# Side-chain swaps in a nanobody against a whale galectin

The target is a galectin from *Balaenoptera acutorostrata*.

Target sequence: MQLPSLPVRGPGSSNCPSCMNVPYKTSLPDGFEVGTVMLVLGIVPRGADRFYINLLCSDDPGSETVLHFNPRLDESTVVFNTLKCGEWGPEERGLGIPFQRGQKFHLLLVASKRGFKVVIEDSEYHHFLYRLPPERACVVEVGGDVQLELVEIF

Starting nanobody, numbered sequentially along the chain: QVQLVESGGGLVQAGGSLRLSCAVSGRIYSIKVVGWFRQAPGKEREFVATILWSLGTTLYADSVKGRFTISRDTAKNMVFLQMNSLKIEDTALYYCAVIDVGSPGSAGSSRRYVYWGQGTQVTVSS

This is the structural model for those sequences.
Amino acid sequence: MQLPSLPVRGPGSSNCPSCMNVPYKTSLPDGFEVGTVMLVLGIVPRGADRFYINLLCSDDPGSETVLHFNPRLDESTVVFNTLKCGEWGPEERGLGIPFQRGQKFHLLLVASKRGFKVVIEDSEYHHFLYRLPPERACVVEVGGDVQLELVEIF
Amino acid sequence: QVQLVESGGGLVQAGGSLRLSCAVSGRIYSIKVVGWFRQAPGKEREFVATILWSLGTTLYADSVKGRFTISRDTAKNMVFLQMNSLKIEDTALYYCAVIDVGSPGSAGSSRRYVYWGQGTQVTVSS
Repeated sequence: MQLPSLPVRGPGSSNCPSCMNVPYKTSLPDGFEVGTVMLVLGIVPRGADRFYINLLCSDDPGSETVLHFNPRLDESTVVFNTLKCGEWGPEERGLGIPFQRGQKFHLLLVASKRGFKVVIEDSEYHHFLYRLPPERACVVEVGGDVQLELVEIF
Repeated sequence: QVQLVESGGGLVQAGGSLRLSCAVSGRIYSIKVVGWFRQAPGKEREFVATILWSLGTTLYADSVKGRFTISRDTAKNMVFLQMNSLKIEDTALYYCAVIDVGSPGSAGSSRRYVYWGQGTQVTVSS
């Protein structure tokens, strides 16, 4: 039964009964202001190359991006950047890759006083200093090679 | 309407411990986040710790991380702040507060908290 269905993912890969649509997108009328926390409970698929979290200034194409958070399994690192006036700034790369294909993860994105702190499995991974004011980030988008069980912004 | 009552404050020597309680009543189904804040004389109110009611996710101010633990009991509608290794600078009036569902996030900032308790005094002596 399950084995003969080769194009269909096995029970383990389809065991995300409350998975959200990807890309996930939501509006923040007052922005991702200092003190805001975003919790992401997700699963990195076995065939994943990259996924992202974007904190965007608007829903328009070409919107400035306050934070581009981009785990790259294919490069074994996470890339952080800002898109300003149509141009990417210098990339920041965290140490190592705190995500594993086929594994669940628990991520907090915290707007602290001076930057975004990324906490993965209760360990701070990286601190990205603000290049644009965080309160300008009024749209949150999560997409790419990721399964999302929950996104909570509080 | 949500009502909050803090208890457990008192006088304690530096290095000691206290456990604060916050009893939450009223429209409890609307609780999104419960937080602890503190205000020392002559200072602005500052964030201490917060907990997401549904999942128990926590966030701490850097000044208390590793010493303080926030927890909740959803069956009794209680939130606790266990304060260990207390320092003189922890002396303050401690408040619990709530962000209700449907309110914008910002659990680390007092401006989004809608309901506040009256506070319980913690005094740390040398």

All structures and outcomes here are computed predictions, untested by experiment.

## Round 1: V33P

The predicted effect of V33P on binding is severely detrimental. In the starting design, this CDR1 valine rests against the aromatic ring of target F154, but with proline the nanobody cannot be placed reliably on the target. Proline restricts the backbone and removes its amide hydrogen, so it may distort the loop as well as disturb a hydrophobic contact. The starting design remains the running best.

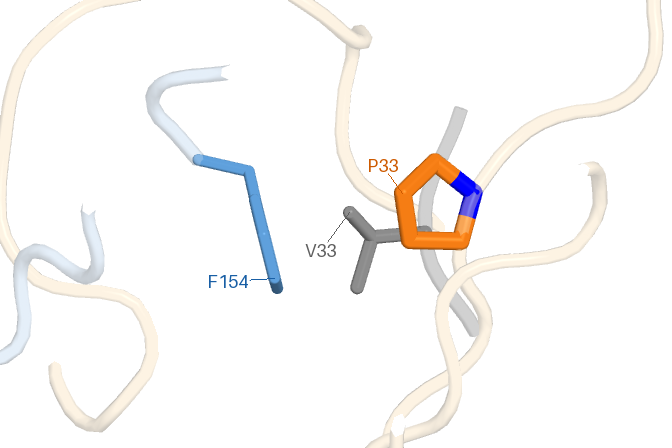
V33P overlaid on the earlier pose beside target F154, with the old side chain gray, the new one orange and the target blue. Dashes in these pictures mark polar contacts in a single prediction; a bond that most other predictions lack is treated as absent in the text.

## Round 2: G105P

In the presence of G105P, modelled binding appears greatly diminished. The binder's G105, in CDR3, only grazes target T36, I153 and F154, yet the swap leaves no dependable binding pose. With so little contact to lose, a plausible cause is that CDR3, in its present sequence, adapts poorly to a rigid residue here. Glycine stays.

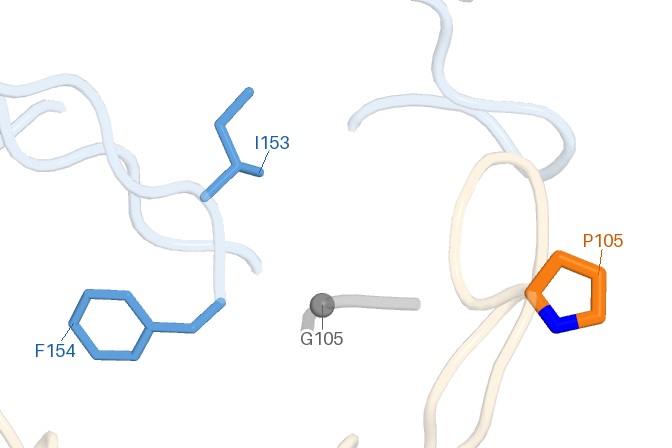
G105P overlaid on the earlier pose, with target I153 and F154.

## Round 3: R112D

The expected effect of R112D is that binding gets much weaker. This CDR3 arginine lies against target D30 and forms salt bridges with both D30 and E33, whereas the aspartate variant has no trustworthy placement. Reversing the charge probably turns attraction to this acidic target loop into repulsion. Arginine is retained.

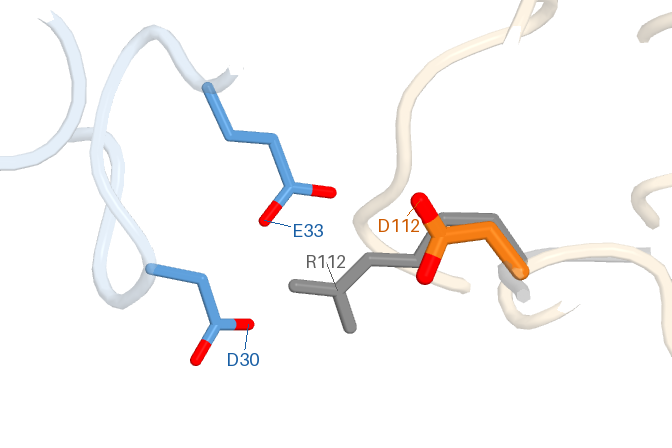
R112D overlaid on the earlier pose, with target D30 and E33.

## Round 4: S106A

Per the prediction, S106A appears to boost binding. The CDR3 serine touches target E33 and hydrogen-bonds both to it and to the backbone of target V34. Alanine keeps the packing against E33 and gives up both bonds.

The contacts alone do not explain the gain. One possibility is that the serine's bonds fail to repay the cost of stripping water from its hydroxyl, a cost alanine avoids. S106A is carried forward in the new running best.

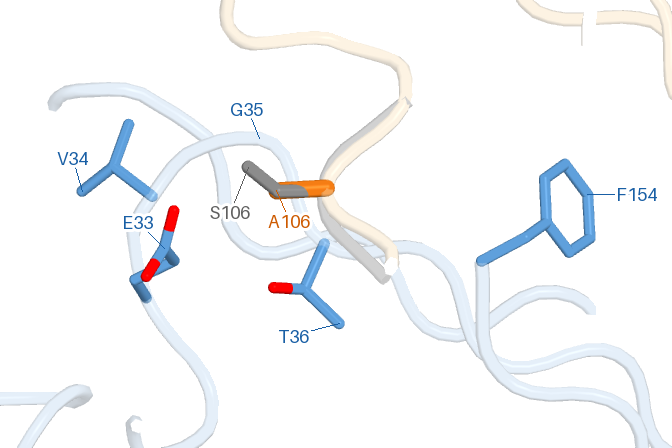
S106A with target E33, V34, G35, T36 and F154.

## Round 5: P104R

The computed effect of P104R on binding is neutral. The CDR3 proline makes only glancing contact with target D30, while the longer arginine reaches target L28 and I153. It forms no salt bridge, and the added packing may be offset by the cost of ordering a flexible side chain. The running best keeps proline.

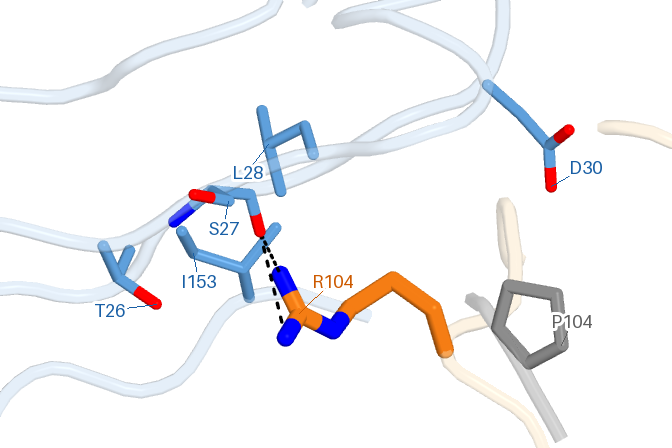
P104R with target T26, S27, L28, D30 and I153.

## Round 6: L55R

With L55R present, predicted binding appears unaffected. Both leucine and arginine at this CDR2 position lean on target L150. The hydrocarbon portion of arginine can probably stand in for leucine while its charged tip stays in water. The swap is not adopted.

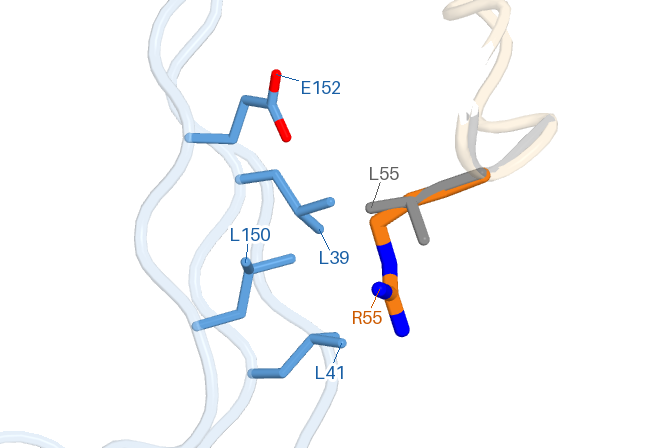
L55R with target L39, L41, L150 and E152.

## Round 7: K32H

K32H is expected to make binding much weaker. In the running best, this CDR1 lysine lightly brushes target E152, I153 and F154. Histidine gains a hydrogen bond to E152, but the nanobody shifts on the target.

Shorter, stiffer and mostly uncharged, histidine may be a poor substitute for a flexible positive side chain near the target's acidic end. A new hydrogen bond has to be judged together with the pose that accompanies it. Lysine stays.

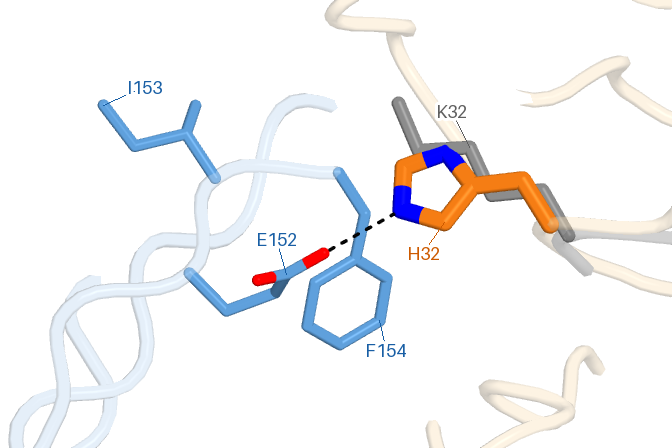
K32H with target E152, I153 and F154.

## Round 8: L59Q

According to the modelling, L59Q appears to compromise binding. The CDR2 leucine sits against target V37 and V110, and glutamine touches the same pair. The difference is probably chemical: valine side chains offer a polar amide no hydrogen bonds to replace those it makes with water. The running best keeps leucine.

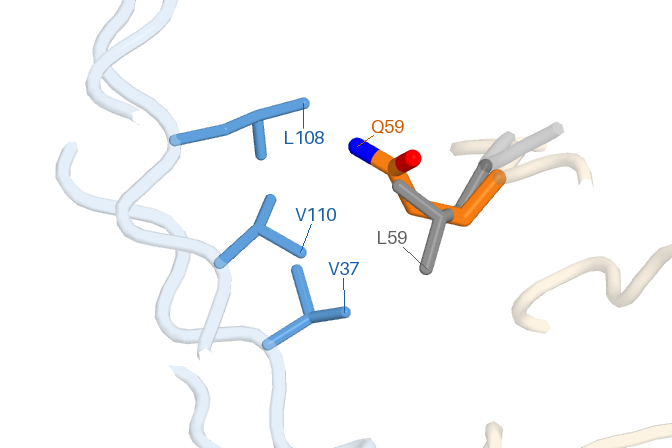
L59Q with target V37, L108 and V110.

## Round 9: T57V

The predicted effect of T57V on binding is neutral. Valine has nearly the shape of this CDR2 threonine and preserves its packing against target L108 and F154. Nearby, binder L52 loses contact with target E152, and binder L55 with target L150. Those losses may cancel any benefit of a more hydrophobic side chain. Threonine remains.

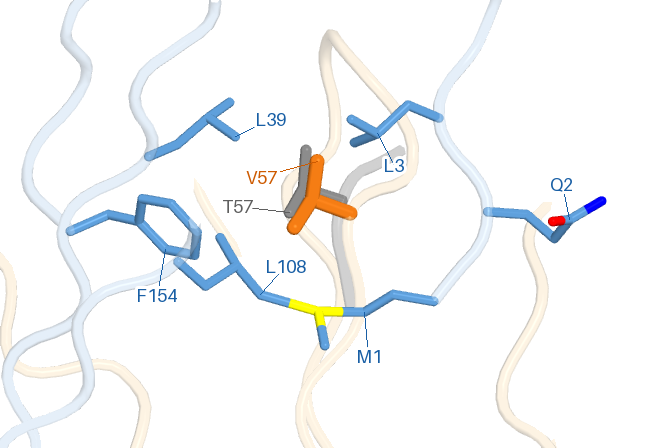
T57V with target residues including L39, L108 and F154.

## Round 10: G108L

In the presence of G108L, modelled binding appears enhanced. The binder's G108, in CDR3, shares a backbone-to-backbone hydrogen bond with target G35. Leucine preserves that bond and also packs against G35. In CDR2, binder L59 gains contacts with target L108 and F154, while binder T57 loses its contact with F154.

The benefit may come both from the added nonpolar side chain and from this repacking around it. The running best now carries S106A and G108L.

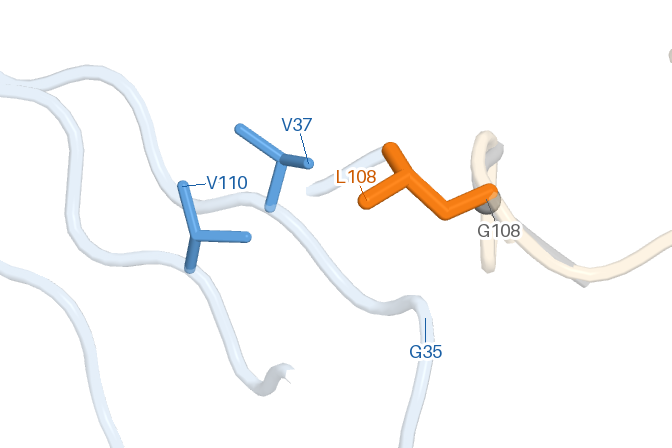
G108L with target G35, V37 and V110.

## Round 11: A107P

The expected effect of A107P is that binding gets weaker. The backbone of this CDR3 alanine hydrogen-bonds to the backbones of target G35 and F154, and the residue also packs against F154. Proline touches target T36, V37 and F154 but makes neither bond.

New hydrogen bonds join binder S54 to target E152 and the backbone of binder A106 to that of target F154. Meanwhile, binder L52, L59 and R112 lose packing against target E152, F154 and D30, respectively. Proline cannot donate a backbone hydrogen bond, which likely upsets the original pairing. Alanine is kept.

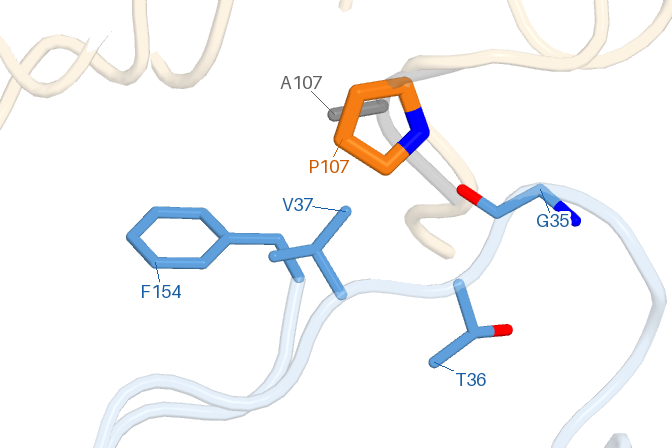
A107P with target G35, T36, V37 and F154.

## Round 12: L108N

Per the prediction, L108N in the binder appears to compromise binding severely. The CDR3 leucine holds target G35 through packing and a backbone hydrogen bond, but with asparagine no convincing complex emerges. Since even glycine supports a pose, the loss of leucine's bulk seems an incomplete explanation. A polar amide may be unwelcome near target V37 and V110, or may alter the loop's shape. Leucine stays.

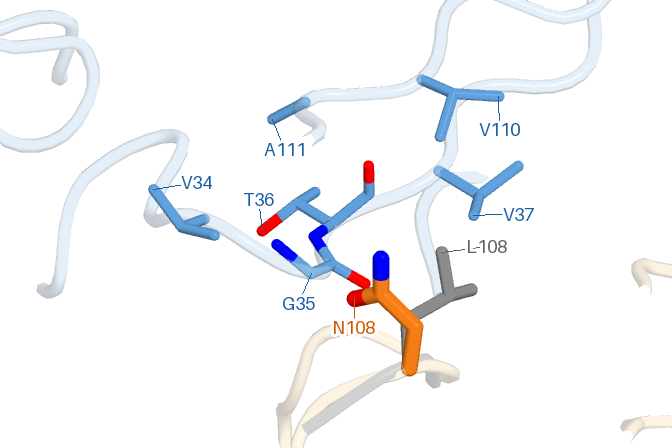
Binder L108N overlaid on the earlier pose, with target residues including G35, V37 and V110.

## Round 13: T57D

The computed effect of T57D on binding is detrimental. The CDR2 threonine rests on target L108, and aspartate keeps that contact while adding a hydrogen bond to target H106. Binder S54 also gains a hydrogen bond to target E152, and binder L55 reaches target L39 and L41. However, binder L52 parts from target E152, and binder L59 from target F154.

Threonine and valine perform alike here, so the penalty plausibly comes from putting a charge against a largely hydrophobic surface. The swap is dropped.

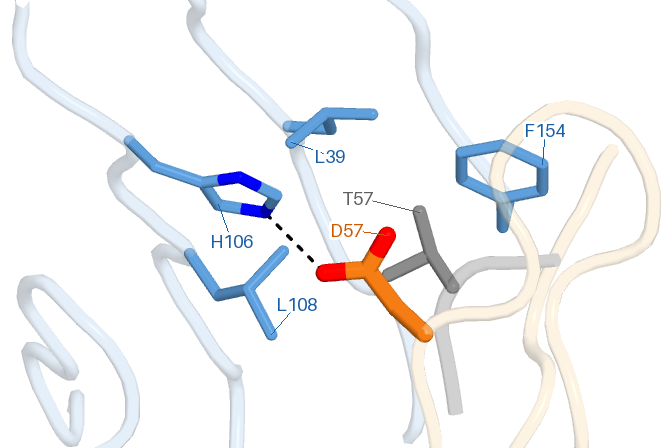
T57D with target L39, H106, L108 and F154.

## Round 14: L52I

With L52I present, predicted binding appears diminished. The CDR2 leucine spans target E152 and F154. Isoleucine touches only F154, and binder L59 loses its own contact with that ring. The two side chains are isomers, which points to shape: branching closer to the backbone probably fits this spot less well. Leucine is retained.

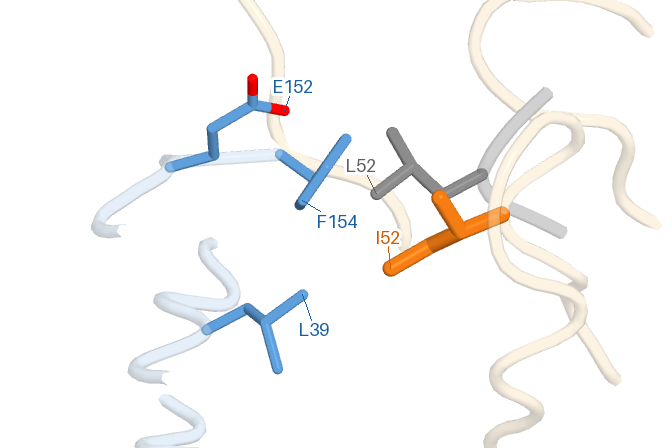
L52I with target L39, E152 and F154.

## Round 15: G105P

Made now alongside S106A and G108L, G105P is expected to leave binding neither stronger nor weaker. The CDR3 glycine skims target T36 and F154, whereas proline settles against target I153 and F154. Binder K32 gains a salt bridge with target E152, and binder T57 and P104 gain packing against target F154 and D30, respectively. Binder L59 loses contact with target L108.

This same swap is severely harmful in the prediction of round 2. The two intervening CDR3 swaps may help the loop accommodate proline, though neither can be credited alone. The running best keeps glycine.

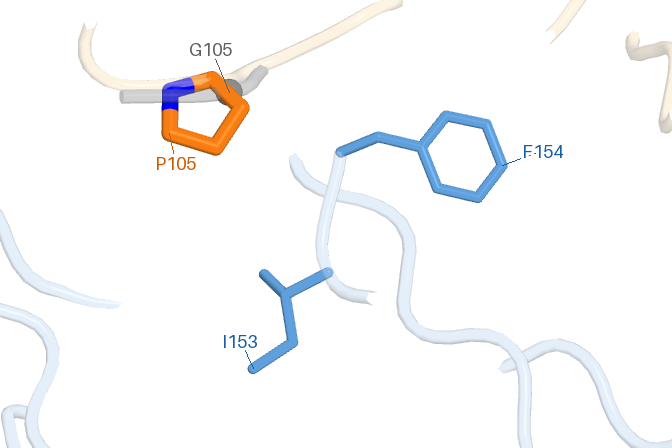
G105P with target I153 and F154.

## Round 16: G105H

According to the modelling, G105H appears to be neutral. Histidine lies against target F154, which the CDR3 glycine hardly reaches. As with proline, binder K32 gains a salt bridge with target E152, binder T57 meets target F154, and binder P104 meets target D30. In exchange, binder K32 and R112 lose packing against F154 and D30, respectively. The gains and losses seem to balance, and the running best is unchanged.

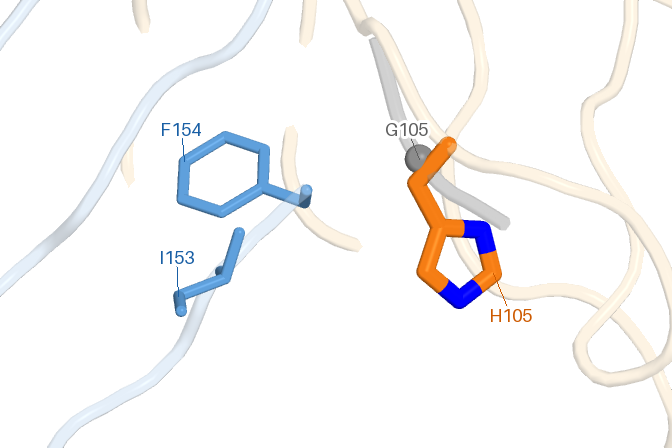
G105H with target I153 and F154.

## The final design: S106A and G108L

The best design overall carries two CDR3 swaps, S106A and G108L. It is predicted to bind far better than the starting nanobody, and its interface is modelled with confidence.

Final sequence: QVQLVESGGGLVQAGGSLRLSCAVSGRIYSIKVVGWFRQAPGKEREFVATILWSLGTTLYADSVKGRFTISRDTAKNMVFLQMNSLKIEDTALYYCAVIDVGSPGAALSSRRYVYWGQGTQVTVSS

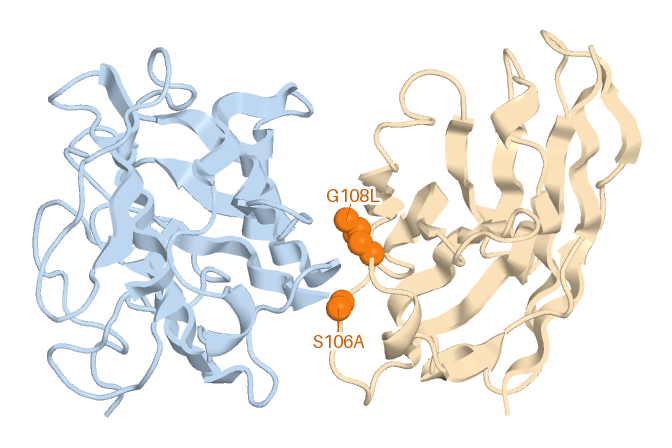
The whole final complex, with the target pale blue, the binder pale orange, and the side chains from S106A and G108L as orange spheres.

## What this target wants from a binder

The predictions favor a binder that gathers nonpolar groups around target F154 and covers the strand residues V37, L108 and L150. Binder V33, L52, L59 and A107 all meet F154. Leucine is preferred to isoleucine at binder position 52 and to glutamine at 59. Binder position 57 accepts threonine or valine, and 55 accepts leucine or arginine.

Around target G35, they favor backbone pairing supported by nonpolar CDR3 side chains: alanine at 106, alanine with its free backbone amide at 107, and leucine at 108. Binder positions 104 and 105 gain nothing from the larger residues tried.

Complementary charges complete the modelled interface. Binder R112 pairs with target D30 and E33, binder R111 with E33, and the binder's framework D62 with target K117, although only R112 among these is probed by a swap. At binder position 32, lysine is much preferred to histidine, and in the final design it touches target F154 and hydrogen-bonds to the backbone of target I153.

In the binder, the predictions argue against aspartate at 57 or 112, polar amides at 59 or 108, and proline at 33 or 107. They tolerate proline at 105 in the design carrying S106A and G108L, but not in the starting loop.